The site on this SH3b domain-containing protein from Cyanophyceae poses a mixed chemical problem. Acidic side chains lie among arginines, tyrosines and small hydrophobic residues, spread over strands, loops and a short helix. A binder has to cover the nonpolar parts while compensating the polar groups for the water it displaces.

The target sequence: MSDCNVRIVGRERGTRVNLRDGAGTEYSSPSYLLVGQYVNMLNNASGNRISREDSEGYTWYYVEYEPSATRGWLREDFIAPRCS

The starting binder, an antibody Fv: VH: QVQLQQSDAELVKPGASVKISCKASGYTFTSYFIHWAKQKPEQGLEWIGYIYPKNGKIKYNEKFKGKATLTADKSSSTAYMQLNSLTSEDSAVYFCKRGARGHWGQGTTLTVSS VL: DIQMTQSPASLSVSVGETVTITCRASENIDYKLAWYQQKQGKSPQLLVYAAYWLKDGVPSRFSGSGSGTQYSLKINSLQSEDFGSYYCQHSDPDNDTFGGGTRLEIK

HC and LC denote the binder's heavy and light chains, and numbering is sequential along each chain rather than by an antibody scheme. Every structure here, and every gain, loss or neutral effect, is computed rather than measured. Each variant is made from the parent, the best design so far, and compared with it. The starting Fv cannot be placed on the target with confidence.

## Variant 1: HC R101H

For the HC R101H variant, predicted affinity for the target rises sharply relative to the parent. With arginine at this CDR-H3 position there is no reliable model of the complex. With histidine the Fv takes up a defined position, and HC His101 forms a hydrogen bond to target Glu76.

Arginine might look like the natural partner for a glutamate, but charge is only useful if the side chain fits. The shorter imidazole probably offers a polar group at a more suitable distance. R101H is carried forward.

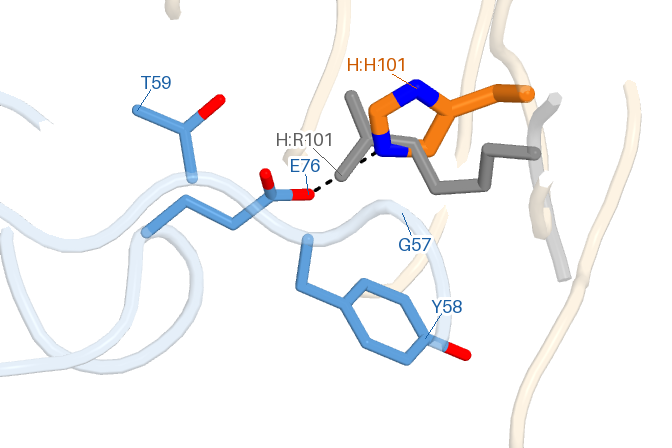
HC R101H beside target Gly57, Tyr58, Thr59 and Glu76, with the old side chain in gray, the new one in orange and target residues in blue. Here and below, any dashes link polar atoms that lie close in one sampled model; a bond that most other predictions lack is treated as absent in the text.

## Variant 2: LC K32H

With LC K32H, predicted binding goes down steeply. In the parent, LC Lys32 of CDR-L1 rests against target Asp77 and forms a salt bridge with it, although it also lies near the like charge of target Arg75. With histidine, the complex is no longer modelled reliably.

Histidine is shorter, more rigid and mostly neutral. Any relief of repulsion from the arginine seems outweighed by the loss of lysine's reach, flexibility or charge, though this variant cannot say which. Lysine stays.

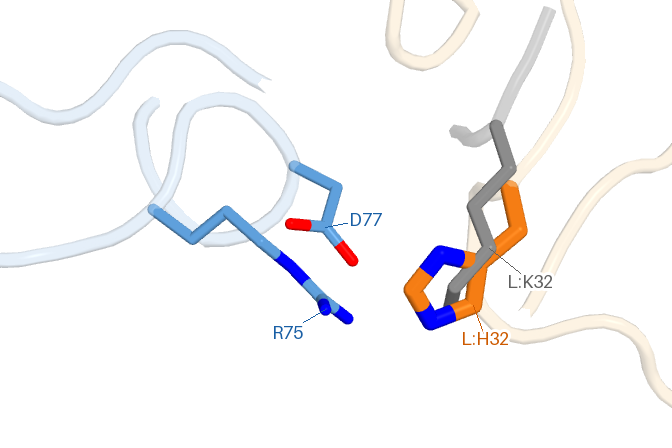
LC K32H with target Arg75 and Asp77.

## Variant 3: HC H101I

With the parent as the baseline, HC H101I greatly lowers predicted affinity. Isoleucine has no side-chain group that could replace the hydrogen bond from HC His101 to target Glu76, and the Fv loses its defined placement.

Both a long cation and a branched hydrocarbon now fare far worse than histidine here. That suggests a need for compact shape and hydrogen bonding together. The parent keeps its histidine.

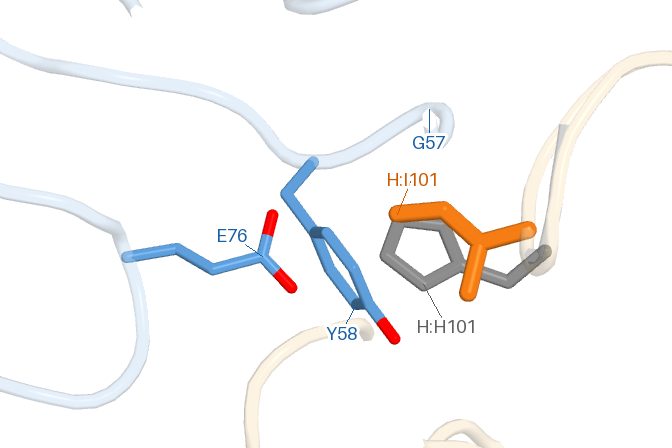
HC H101I laid onto the parent's pose, with target Gly57, Tyr58 and Glu76.

## Variant 4: HC G99N and LC A50G/Y52R

What HC G99N and LC A50G/Y52R do together is reduce predicted binding severely. In the parent, HC Gly99 of CDR-H3 only grazes target Glu56 and Gly57. In CDR-L2, LC Ala50 sits against target Glu76 and Asp77, while LC Tyr52 covers target Ala80 and Pro81. The variant yields no trustworthy complex.

Asparagine may crowd the space beside the glycine, removing the alanine methyl may loosen the packing, and arginine may suit a nonpolar patch less well than a ring does. The loss cannot be assigned to any one mutation, and none is kept.

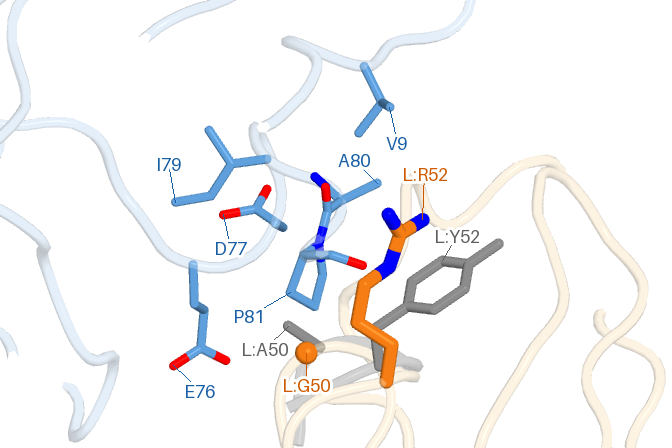
LC A50G/Y52R laid onto the parent's pose, with target Val9, Glu76, Asp77, Ile79, Ala80 and Pro81.

## Variant 5: LC Y31R

The computed verdict on LC Y31R is a gain. The tyrosine at this CDR-L1 position lies against target Val9. Arginine preserves that contact and adds a hydrogen bond to the backbone of target Asp77.

Arginine can pack with its hydrocarbon stem while its tip donates hydrogen bonds, and this double role plausibly explains the improvement. Although its partner is an aspartate, the new interaction is with the main chain and is not a salt bridge. Y31R joins the parent.

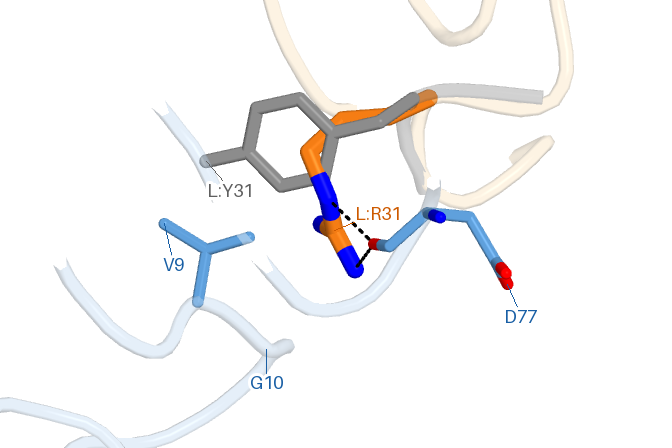
LC Y31R with target Val9, Gly10 and Asp77.

## Variant 6: HC R98P

HC R98P seems to hurt binding badly in the prediction. HC Arg98, at the start of CDR-H3, forms a salt bridge with target Glu53, and with proline in its place no dependable binding position emerges.

Proline removes the positive charge, but it also restricts the backbone and lacks an amide hydrogen. The damage could come from the missing ion pair, a distorted loop or both. Arginine is retained.

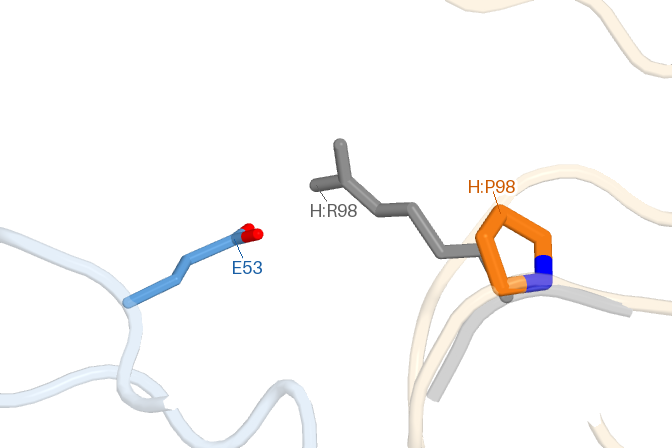
HC R98P with target Glu53.

## Variant 7: LC Y52W

For the LC Y52W variant, predicted affinity stays about level with the parent. Tryptophan covers target Ala80 and Pro81 as the CDR-L2 tyrosine does, and it extends to target Val9. Its neighbour LC Trp53 also gains contact with target Glu76.

The extra contacts bring no clear benefit. Aromatic rings generally pack well against proline, and tyrosine may already supply what this patch can use. The mutation is not carried forward.

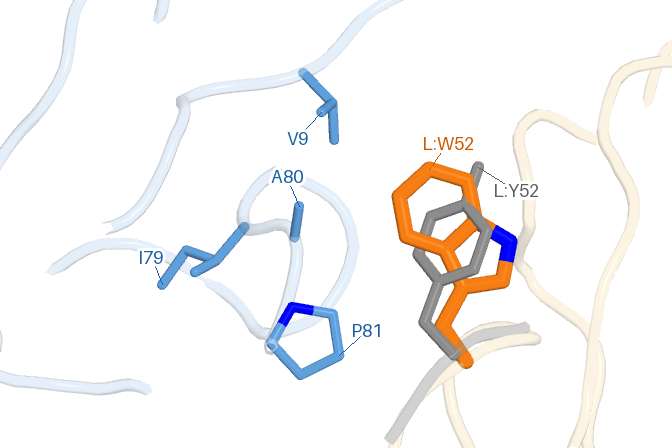
LC Y52W with target Val9, Ile79, Ala80 and Pro81.

## Variant 8: HC F33W

With HC F33W, computed binding more or less stays put. HC Phe33 in CDR-H1 makes a backbone-to-backbone hydrogen bond with target Ser55 and lies against target Ser55 and Glu56. Tryptophan reproduces these interactions.

The hydrogen bond uses no side-chain atoms, and either ring appears able to cover this target loop. The larger one finds no new partner, and phenylalanine remains in the parent.

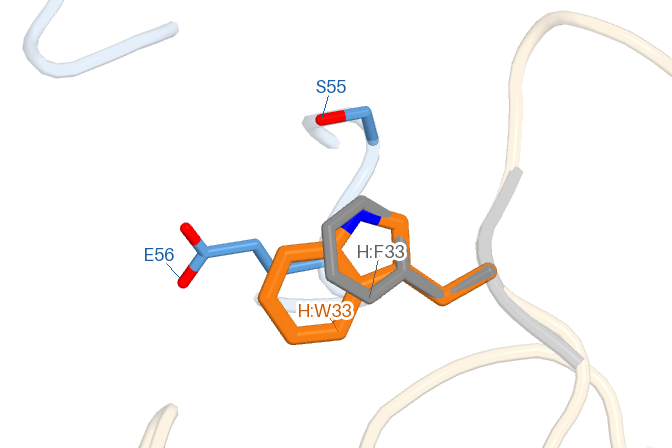
HC F33W with target Ser55 and Glu56.

## Variant 9: HC A100V

Against the parent, HC A100V raises predicted affinity. The CDR-H3 alanine forms a main-chain hydrogen bond with the backbone of target Glu56 and touches target Tyr58. Valine keeps both interactions and also meets target Gly57, so its extra methyl groups probably fill a small gap beside that glycine.

Elsewhere, LC Lys32 loses its salt bridge with target Asp77. The design improves regardless, which suggests that the earlier cost of K32H involves more than that ion pair. A100V is carried forward.

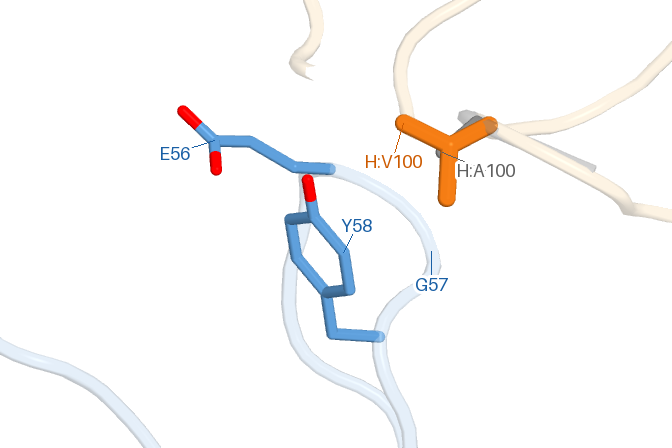
HC A100V with target Glu56, Gly57 and Tyr58.

## Variant 10: HC F33Q/G99H and LC Y49A

The combined effect of HC F33Q/G99H and LC Y49A is to reduce predicted binding drastically. The mutations remove the HC Phe33 ring from target Ser55 and Glu56, and add bulk where HC Gly99 skims target Glu56 and Gly57. They also truncate LC Tyr49, a framework residue that hydrogen bonds to target Tyr61 and leans on target Glu76.

No reliable complex remains, and the effects cannot be separated. Both variants that replace HC Gly99 fare poorly, but each carries other mutations, so a need for glycine is only a possibility. The parent is unchanged.

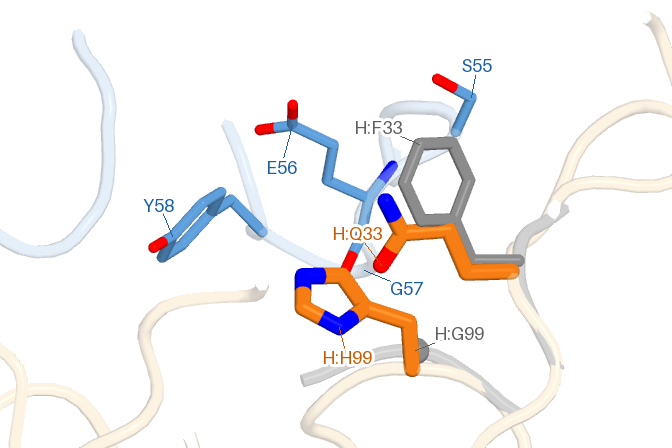
HC F33Q/G99H laid onto the parent's pose, with target Ser55, Glu56, Gly57 and Tyr58.

## Variant 11: HC V100Y

The verdict on HC V100Y is a large predicted loss. Tyrosine retains the backbone hydrogen bond to target Glu56 and the contact with target Tyr58, but packs against target Glu56 instead of Gly57. LC Pro93 loses its own contact with that glutamate, while the salt bridge from LC Lys32 to target Asp77 returns.

With alanine workable, valine better and tyrosine far worse, this position appears to have a size limit. A large ring may shift the neighbouring light-chain contacts, and the restored salt bridge does not compensate. Valine stays.

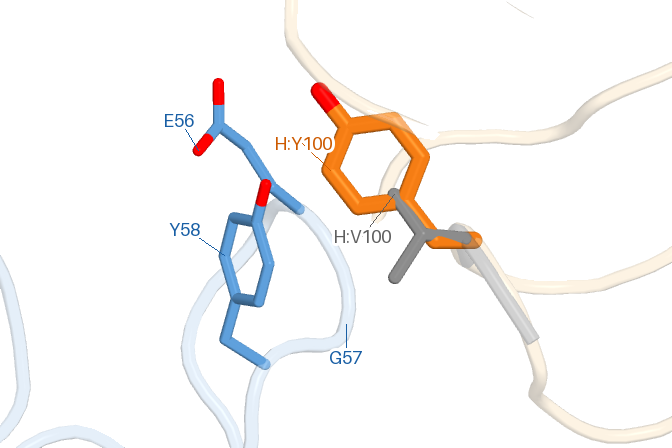
HC V100Y with target Glu56, Gly57 and Tyr58.

## Variant 12: LC Y49N

As modelled, LC Y49N seems to hurt binding a great deal. Asparagine at this framework position still touches target Glu76, but the tyrosine's hydrogen bond to target Tyr61 is gone. LC Lys32 again recovers its salt bridge with target Asp77 without rescuing the design.

The mutation removes both a hydroxyl and an aromatic ring, so the missing hydrogen bond need not be the cause. A small amide may simply fill the space poorly. The variant is set aside.

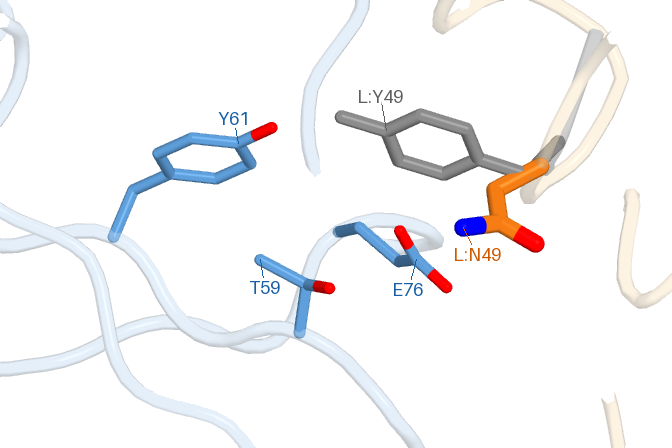
LC Y49N with target Thr59, Tyr61 and Glu76.

## Variant 13: HC F33K

For the HC F33K variant, predicted affinity falls far below that of the parent. Lysine keeps the backbone hydrogen bond to target Ser55 and the contact with target Glu56, with which it also forms a salt bridge. However, it no longer packs against the serine.

Other losses spread across both chains. HC Tyr32 leaves target Asp54, LC Asn28 leaves target Arg11, and LC Arg31 loses its hydrogen bond to the target Asp77 backbone. Since phenylalanine and tryptophan perform alike, a ring here probably helps seat the whole Fv in a way that an ion pair cannot. Phenylalanine is kept.

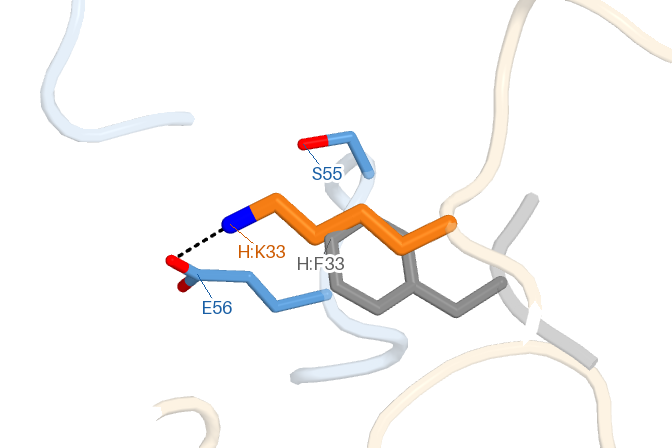
HC F33K with target Ser55 and Glu56.

## Variant 14: HC Y32L and LC Y49F/S91A

With HC Y32L and LC Y49F/S91A, predicted binding goes up. In CDR-H1, HC Tyr32 touches target Glu53, Asp54 and Ser55, whereas leucine reaches only the serine. LC Phe49 stays against target Glu76 but cannot hydrogen bond to target Tyr61. In CDR-L3, LC Ala91 keeps the hydrogen bond from its backbone to target Tyr58.

These contacts do not explain the gain. Each mutation removes a hydroxyl, which might lower the cost of shedding water, but none can be credited alone. The result does suggest that the ring at LC position 49 matters more than the hydroxyl. All three mutations are carried forward.

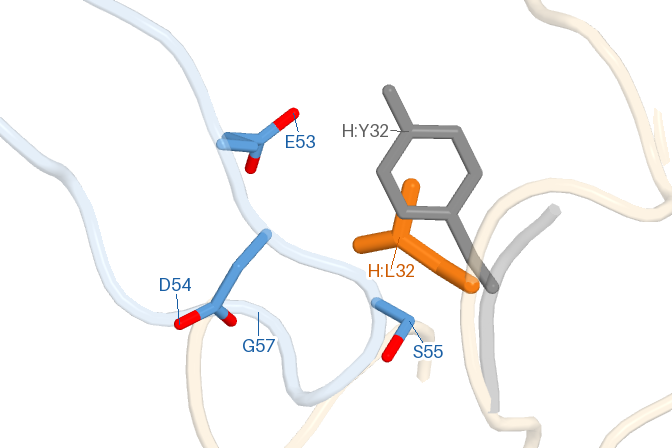
HC Y32L with target Glu53, Asp54, Ser55 and Gly57.

## Variant 15: HC L32Y

Relative to the parent, HC L32Y keeps predicted affinity near baseline. The restored tyrosine regains target Glu53 and Asp54 alongside Ser55, and LC Trp53 picks up contacts with target Val6 and Ala80. Once more, a broader footprint brings no clear advantage.

This reversal isolates HC position 32 and finds the two residues about equivalent. The preceding gain therefore probably comes from LC Y49F, LC S91A or the pair. Leucine is retained.

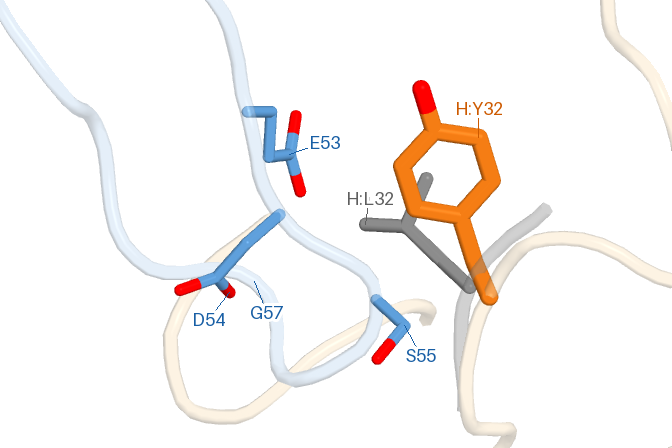
HC L32Y with target Glu53, Asp54, Ser55 and Gly57.

## The resulting design

The best design overall is variant 14, which carries HC Y32L/A100V/R101H and LC Y31R/Y49F/S91A. It is predicted to bind far better than the starting Fv, and its interface is modelled with confidence.

Its sequence: VH: QVQLQQSDAELVKPGASVKISCKASGYTFTSLFIHWAKQKPEQGLEWIGYIYPKNGKIKYNEKFKGKATLTADKSSSTAYMQLNSLTSEDSAVYFCKRGVHGHWGQGTTLTVSS VL: DIQMTQSPASLSVSVGETVTITCRASENIDRKLAWYQQKQGKSPQLLVFAAYWLKDGVPSRFSGSGSGTQYSLKINSLQSEDFGSYYCQHADPDNDTFGGGTRLEIK

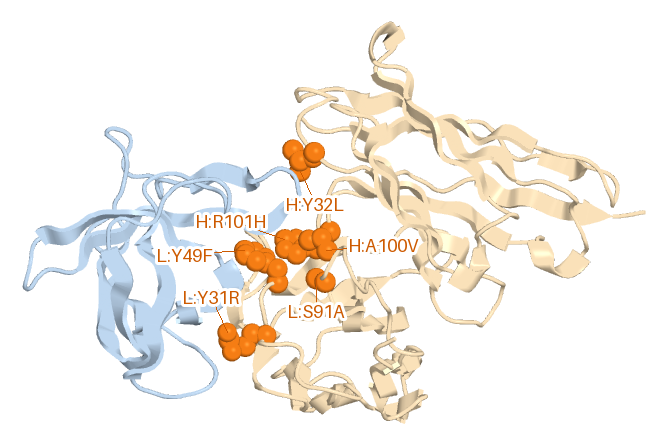
The whole final complex, with the target in pale blue, the binder in pale orange and the side chains that differ from the start as orange spheres.

## What the target wants

Along the target stretch from Glu53 to Tyr58, the predictions favor backbone hydrogen bonds supported by well-sized side chains. HC position 33 prefers an aromatic ring over target Ser55 and Glu56, and HC position 100 a small branched hydrophobe beside target Tyr58. HC Arg98 pairs with target Glu53, the LC Ala91 backbone bonds to target Tyr58, and HC position 32 accepts leucine or tyrosine.

Around target Glu76 and Asp77, the favored residues are HC His101 and LC Arg31 for hydrogen bonding, a ring at LC position 49, and lysine over histidine at LC position 32. Tyrosine or tryptophan at LC position 52 covers target Ala80 and Pro81. LC Trp53 lies against target Met41, Ile79 and Pro81, and LC Asp30 pairs with target Arg11, though neither is tested by mutation.

The predictions disfavor proline at HC position 98, a large ring at HC position 100, arginine or isoleucine at HC position 101, and loss of the rings at HC position 33 or LC position 49. Replacing HC Gly99 calls for caution, on weaker evidence. Despite the site's acidity, they favor a close fit over added salt bridges.